How does a small protein hold on to a surface where nonpolar side chains lie among long, flexible, charged ones? Covering hydrocarbon is generally favorable, but any charge or backbone group that loses its water needs a new partner. The target here, a Mop domain-containing protein from the FCB group, poses this problem with strands bearing leucine, isoleucine and phenylalanine and a loop rich in arginine.

The target sequence is: MAVCLASHQLEDAYRWADDVRALADGRLSPVTPENLFRVELKAAESGDLKHACVGTVEIAAMTDKTGPAILAVPPTDIFVSREPLASSARNTFPGRVTGLARRRPDEGAVHVTADVGVELVAVITEEAVRDLALAPGSPVVFSFKASAVRVF

The starting design, a 67-residue minibinder, is: MEEILKYVLREVKEGKPLIRVNFFDKESNTNLKVQAVKADDKAIVWITEYDEDGYVVGENQYELSLN

Backbone model:
Amino acid sequence: MAVCLASHQLEDAYRWADDVRALADGRLSPVTPENLFRVELKAAESGDLKHACVGTVEIAAMTDKTGPAILAVPPTDIFVSREPLASSARNTFPGRVTGLARRRPDEGAVHVTADVGVELVAVITEEAVRDLALAPGSPVVFSFKASAVRVF
Amino acid sequence: MEEILKYVLREVKEGKPLIRVNFFDKESNTNLKVQAVKADDKAIVWITEYDEDGYVVGENQYELSLN
């Protein structure tokens, strides 16, 4: 079984874990803590601003790399708002909240997952969740700077 | 935890640029979401641990030498 996206299936990973301890096939959390994407970076005609298609959106990244790459969008670098913000952020994607995951013990941080044409996770404060009245189904805008995207 | 990191190291050494796998730890009754990338001569690994109710109970990042 291939190990790329299809071979990253839970059953394959579970089987390998059994070599070292007994594990039962468990249900995955719907929340992803790091936003990682396998992409093809396309050069603009000049400069270090590159673009990559991820899901139904195009992510802009500031990098000297082109071609096959892995993008990481740190959840702590994503701004969450109800409406598009007037900002220098090149990446602005509207969508809807699909999940909220809180830490235990409560540390005041919340993992907010949204479908914004691609699934992204942002980490914001409990206060921000309340101020924005976020819940599953809530309309939301995720924004981040091209310079916040890590490229591997 | 050591066994998960050994698995990730093997997968990265076999040439996989991105790893996404999930484990269930019966001892702690938690689900672990494991993500890793190859970055030059190391692997960067993120492991997020969830309890049975879906709360985040652990968040760790590791950098593993491939040499």

All structures and binding outcomes described here come from a model that predicts structure, and none has been measured.

The binder has a helix and four strands. At the start, its L18, V37, I44 and W46 cover a patch formed by target L36, I70 and F152. Binder V56 pairs its backbone with target R102 and R104, while binder D51, D53 and E59 form salt bridges to the same arginine loop. Each mutant is made from, and compared with, the best design so far, called the parent. Substitutions are always in the binder, and target residues are identified as such.

With R10M/Y55L, predicted binding is reduced, and the parent stays. Position 10, on the helix, has no stable target contact as either residue. On strand 4, leucine lies against target R102 and R104 as tyrosine did, although the binder moves. A flat ring may suit arginine better than a branched side chain does, but the two substitutions cannot be judged separately.

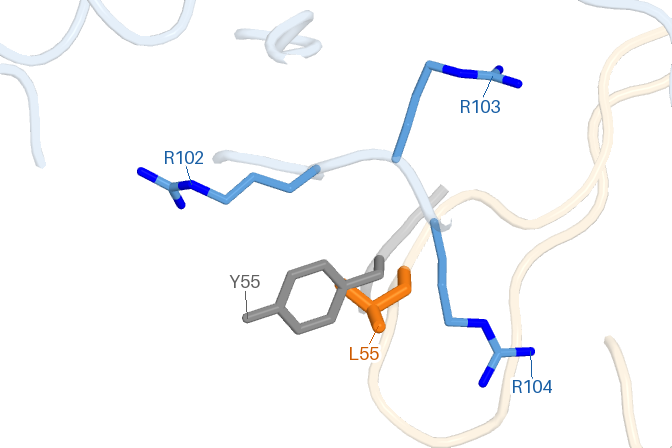
Y55L is shown with the old side chain in gray, the new one in orange and target R102, R103 and R104 in blue. The close-ups each come from a single predicted structure, whose polar contacts are dashed; a bond that most other predictions lack is treated as absent in the text.

D51N/V56T makes predicted affinity fall sharply and is dropped. In the parent, D51 on strand 3 pairs with target R104, and V56 on strand 4 rests against target R103 and H111. The mutant cannot be placed reliably, so its contacts are unknown. Removing a charge and putting a hydroxyl in place of a contacting methyl group are both plausible costs.

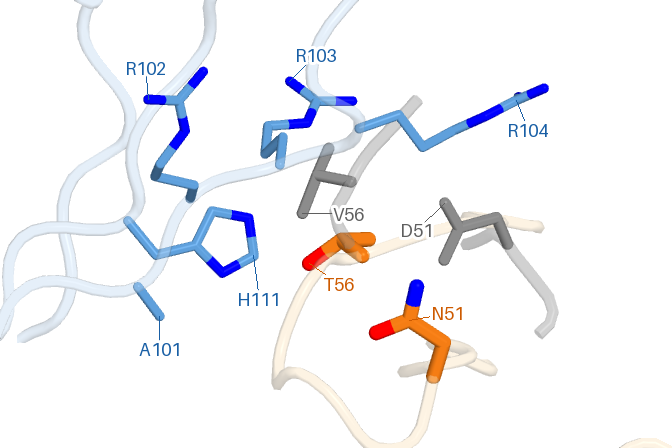
V56T and D51N appear with target A101, R102, R103, R104 and H111.

For N22F/N31L, predicted binding is reduced. N22 on strand 1 lay against target L28. In an altered pose, phenylalanine meets target A13, W16, A17 and V20 and makes backbone hydrogen bonds to target D19 and R21, while L31 on strand 2 newly grazes target Q9. New contacts evidently need not add up to a better interface, and the parent is kept.

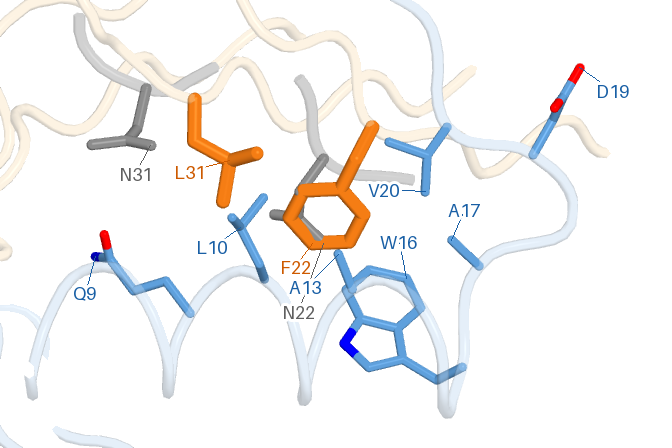
N22F and N31L are drawn among target residues including Q9, A13, W16, A17 and V20.

R20Y/I44W greatly reduces predicted binding and is discarded. The parent's R20, on strand 1, hydrogen-bonds to the backbone of target L36, and I44, on strand 3, contacts target F152. No dependable complex emerges for the mutant. The aromatic rings may be too bulky for these sites, though either could be responsible.

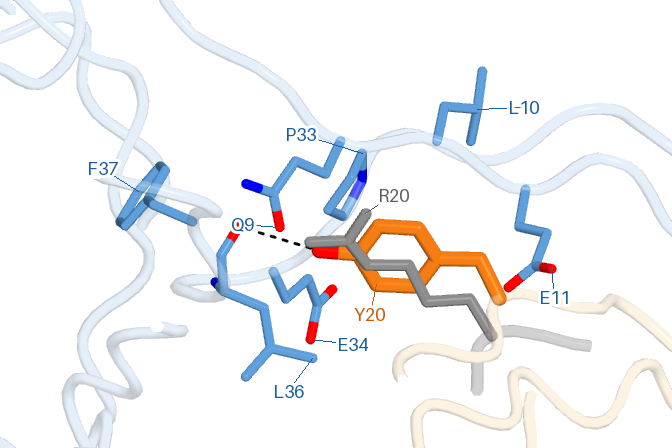
R20Y is shown near target P33, E34, L36 and F37.

Under Y50H/D51N, predicted affinity falls, so neither substitution is kept. Y50 on strand 3 lay against target S29 and V31, hydrogen-bonding to the latter's backbone, whereas histidine only brushes target A101. The binder moves, and both position 51 and the unaltered D53 lose their salt bridges to target R104. Both mutants carrying D51N fare poorly, which suggests, without proving, that this charge matters.

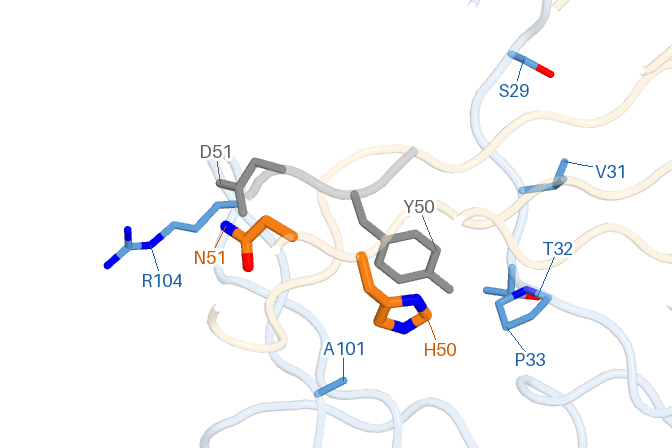
Y50H and D51N appear with target S29, V31, A101 and R104.

The mutant R10E/I19Q has reduced predicted binding and is set aside. Neither position holds a lasting contact before or after, and although the repositioned binder brings L18 against target F37, the contacts do not explain the loss. A polar residue at position 19 might unsettle strand 1 within the binder's own fold.

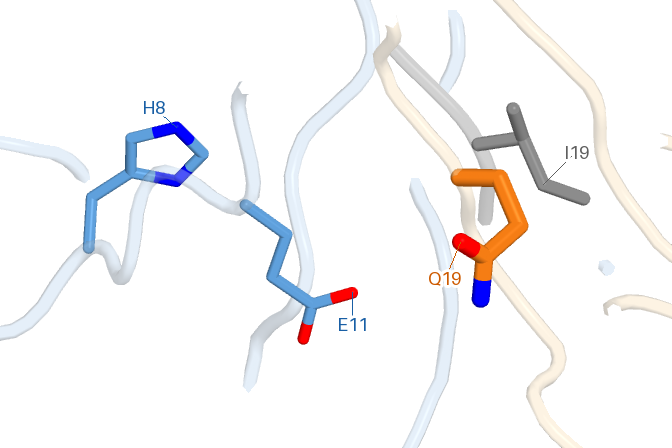
I19Q is drawn with target H8 and E11.

With R10K/R20Q, predicted binding is improved, and this mutant becomes the parent. Position 10 still has no stable contact, and glutamine preserves the hydrogen bond that arginine made to the backbone of target L36. A shorter, neutral donor may do the same job with less repulsion from an arginine-rich surface, although a contribution from R10K cannot be excluded.

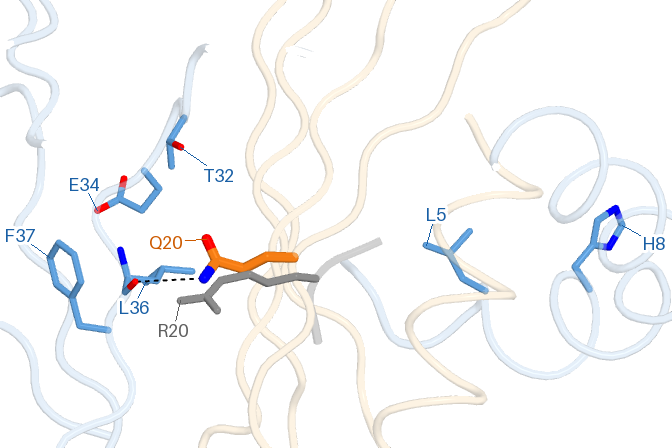
R20Q is shown with target T32, E34, L36 and F37.

L5T/Y7M leaves predicted binding essentially unchanged and is not carried forward. Both positions are on the helix. Position 5 engages the target in neither form, and methionine gives up the tyrosine's contact with target W16 as the binder resettles and its F23 reaches target A13. These contacts may offset each other or simply matter little.

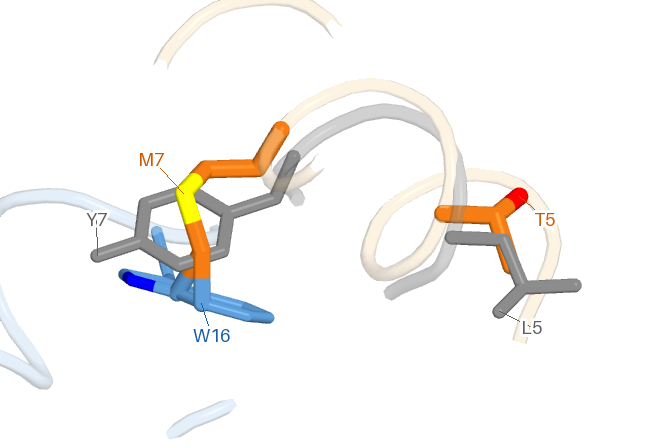
Y7M and L5T appear with target W16, the old binder superimposed on the new pose.

For N22D/V56I, predicted affinity rises, giving a new parent. As the pose adjusts, position 22 trades glancing contacts with target A24 and S29 for one with target L10. I56 keeps the backbone pairing and the contacts with target R103 and H111, and also reaches target A101. Isoleucine retains valine's strand-favoring branch and adds a carbon, so better filling of this site is a reasonable, though not isolated, explanation.

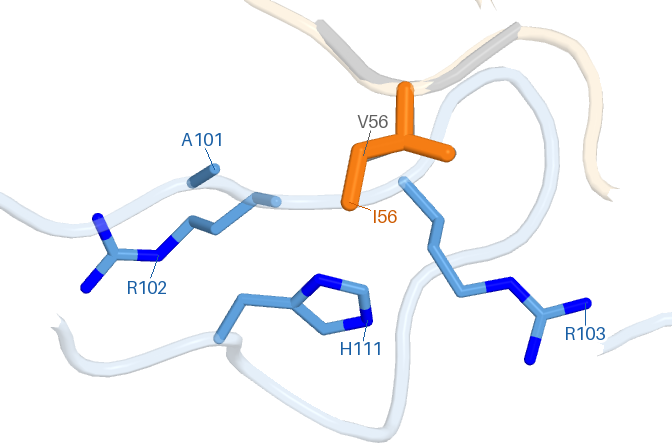
V56I is drawn with target A101, R102, R103 and H111, the old binder overlaid on the new pose.

L18K/E63Q lowers predicted affinity steeply and is rejected. In the parent, L18 on strand 1 nestles among target L36, F37, R38 and I70, while E63 on strand 4 has no regular partner. The mutant's placement is too uncertain to read. Lysine is the likelier cause, since it would put a positive charge on a nonpolar patch beside an arginine.

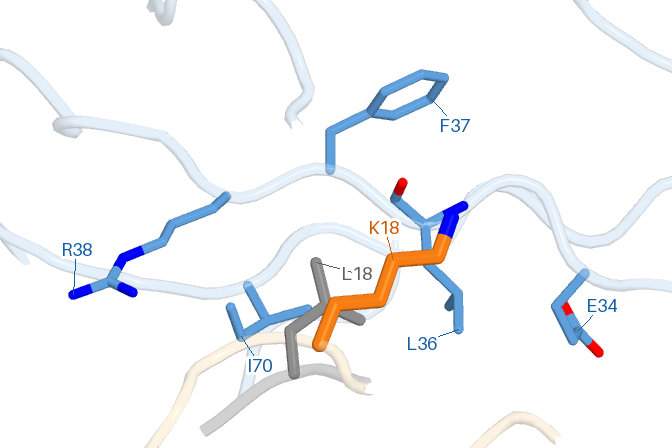
L18K is shown with target L36, F37, R38 and I70, the mutant superimposed on the parent's pose.

With K33V/D53E, predicted affinity rises, and both substitutions pass into the parent. On strand 2, lysine only skimmed target P33, whereas valine sits against its nonpolar ring. At loop position 53, glutamate maintains the salt bridge to target R104. The binder also moves, and D22 gains a hydrogen bond to the backbone of target S29. The valine contact is an appealing explanation, but these changes arrive together.

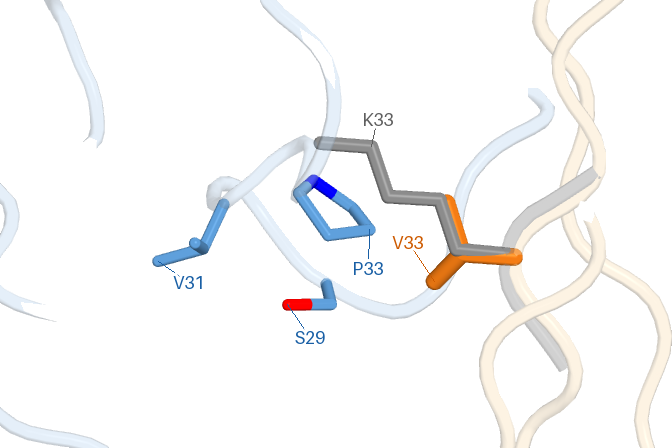
K33V appears with target S29, V31 and P33, the old binder overlaid on the new pose.

L18V/Y50I reduces predicted binding, and the parent stands. Valine at position 18 keeps target I70 and meets target R38 but loses target L36, while position 50 exchanges one set of faint contacts for another. In the altered pose, P17 leaves target I70 and D22 loses its hydrogen bond. Valine may be too short to span the patch as leucine does.

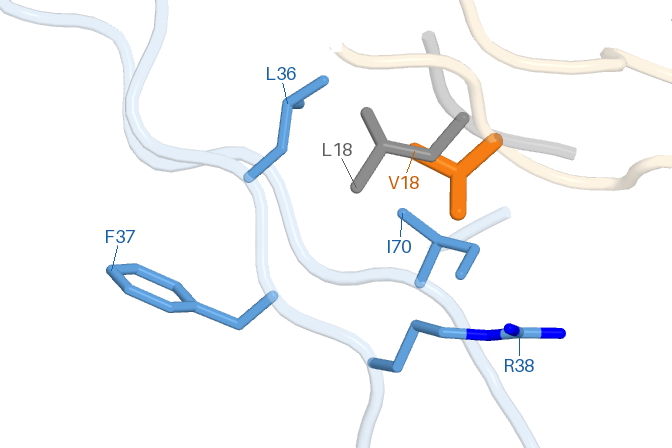
L18V is drawn with target L36, F37, R38 and I70.

For V37L/I44W, predicted binding is strongly reduced, and the mutant is dropped. L37 on strand 2 keeps target L36 and F152 and adds target I70, and W44 still meets target F152. Yet the binder is displaced: V57 reaches target R104, but P17 parts from target I70 and E59 loses a hydrogen bond to target H111. Both mutants containing I44W do very poorly, suggesting that extra bulk here disturbs the fit elsewhere.

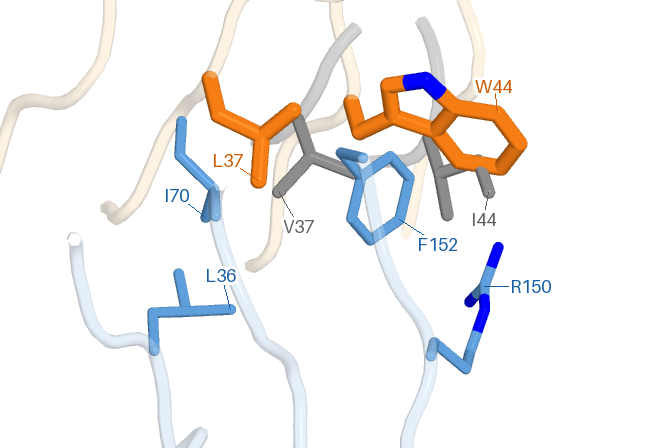
V37L and I44W are shown with target L36, I70, R150 and F152.

After K10E/E27D, predicted affinity is about the same, and the parent is retained. The pose changes, but neither helix position 10 nor loop position 27 has a persistent contact in either design. Tolerance of a charge reversal at position 10 hints that the earlier mutants involving it owed their outcomes to the accompanying substitutions.

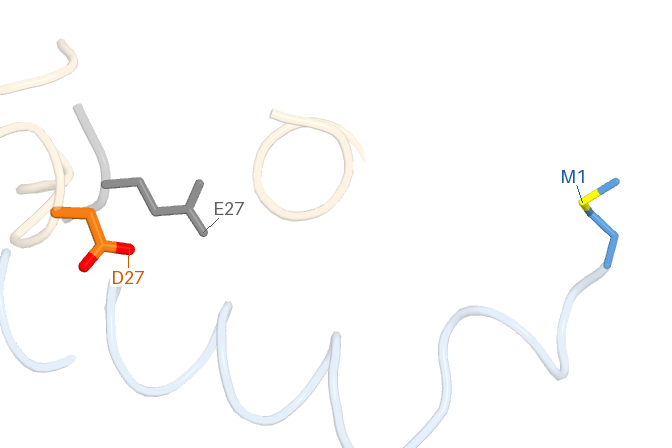
E27D appears with target M1.

L18F/K26E brings a large fall in predicted affinity and is not kept. Phenylalanine still covers target L36 and I70, and its backbone hydrogen-bonds to target R38; loop position 26 remains unengaged. As the binder moves, W46 gains a hydrogen bond to target E34 and V57 meets target R104, but V33 leaves target P33, Q35 no longer rests on target E34, and D22 loses its bond. The ring may fit locally only at the expense of the adjacent strand.

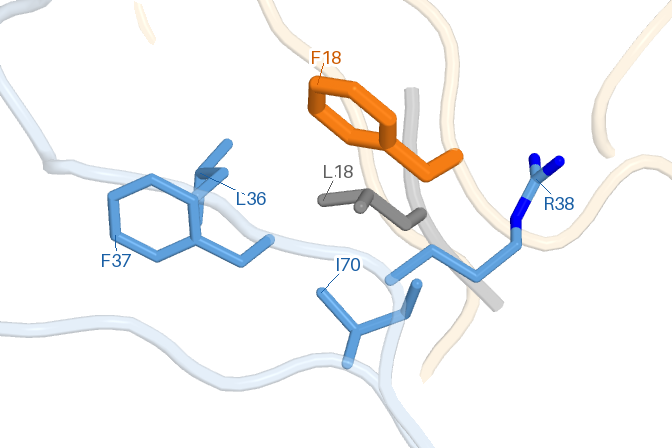
L18F is drawn beside target L36, F37, R38 and I70.

With E27F/I56Q, predicted binding is severely reduced, and the parent remains. E27 had no stable partner, whereas I56 lay against target A101, R103 and H111. The mutant yields no trustworthy arrangement. Polar, flexible glutamine probably serves this site poorly, a reading consistent with the earlier mutant containing V56T.

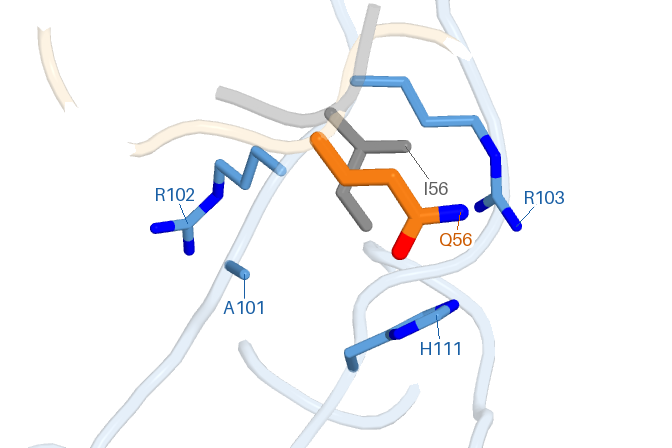
I56Q is shown with target A101, R102, R103 and H111, the mutant overlaid on the parent's pose.

E27L/E59D leaves predicted binding about unchanged and is not adopted. Position 27 again makes no lasting contact. On strand 4, aspartate keeps the salt bridge to target R103 but lacks glutamate's hydrogen bond to target H111, suggesting that the charge is the more important feature.

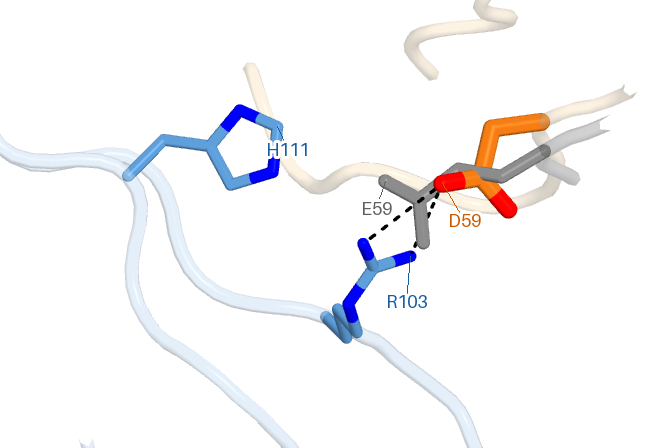
E59D appears with target R103 and H111.

For Y7F/E53D, predicted affinity holds roughly level, so the parent is kept. Neither ring at position 7 engages the target consistently, and either acid at position 53 pairs with target R104. The binder moves and D22 loses its bond to target S29 at no evident cost. This points, indirectly, to K33V as the more useful half of K33V/D53E.

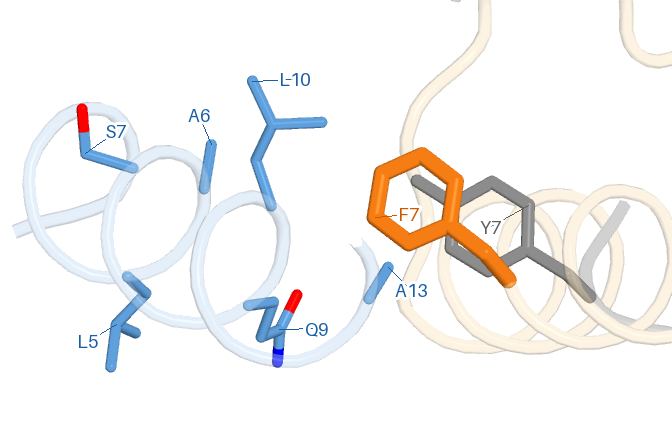
Y7F is drawn with target residues including L5, A6, Q9, L10 and A13.

N31D/E59H greatly reduces predicted binding and is discarded. Position 31 moves its marginal contact from target S29 to target L28. Histidine at position 59 abandons target R103 and H111 for target P33 and E34, hydrogen-bonding to the latter. The rearranged binder loses the D22 bond, and new contacts by L18, V37 and Y50 do not rescue it. Since aspartate is tolerated at position 59, loss of the negative charge is the likeliest cause.

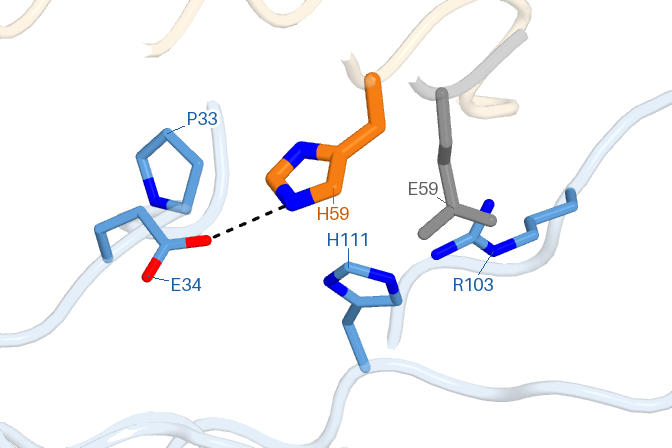
E59H is shown with target P33, E34, R103 and H111.

The best design overall carries R10K/R20Q/N22D/K33V/D53E/V56I. Its predicted binding is much improved over the start, and its interface is modelled with confidence.

Its sequence is: MEEILKYVLKEVKEGKPLIQVDFFDKESNTNLVVQAVKADDKAIVWITEYDEEGYIVGENQYELSLN

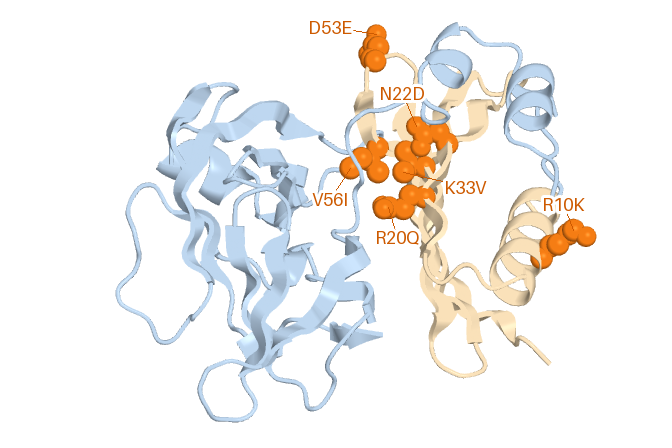
The final complex is shown with the target in pale blue, the binder in pale orange and the side chains that differ from the start as orange spheres.

Over target L36, I70 and F152, the predictions favor medium-sized aliphatic side chains: leucine at binder position 18, valine at 37 and isoleucine at 44. Nearby, they favor a neutral hydrogen-bond donor at 20 for the backbone of target L36 and a small nonpolar residue at 33 for target P33. Binder Q35 and W46 also line this region but are untested. At the target's arginine loop, they favor isoleucine at binder position 56, with its backbone paired to the loop, and acids at 51, 53 and 59, the last two accepting either length. Tyrosine at 55 appears worth keeping, while positions 7, 10 and 27 seem to offer little.

Because the substitutions come in pairs, these assignments remain inferences. With that caution, the predictions argue against charge or a change of size at 18, added bulk at 37 and 44, a polar side chain at 56, and removal of the acids that face target R103 and R104.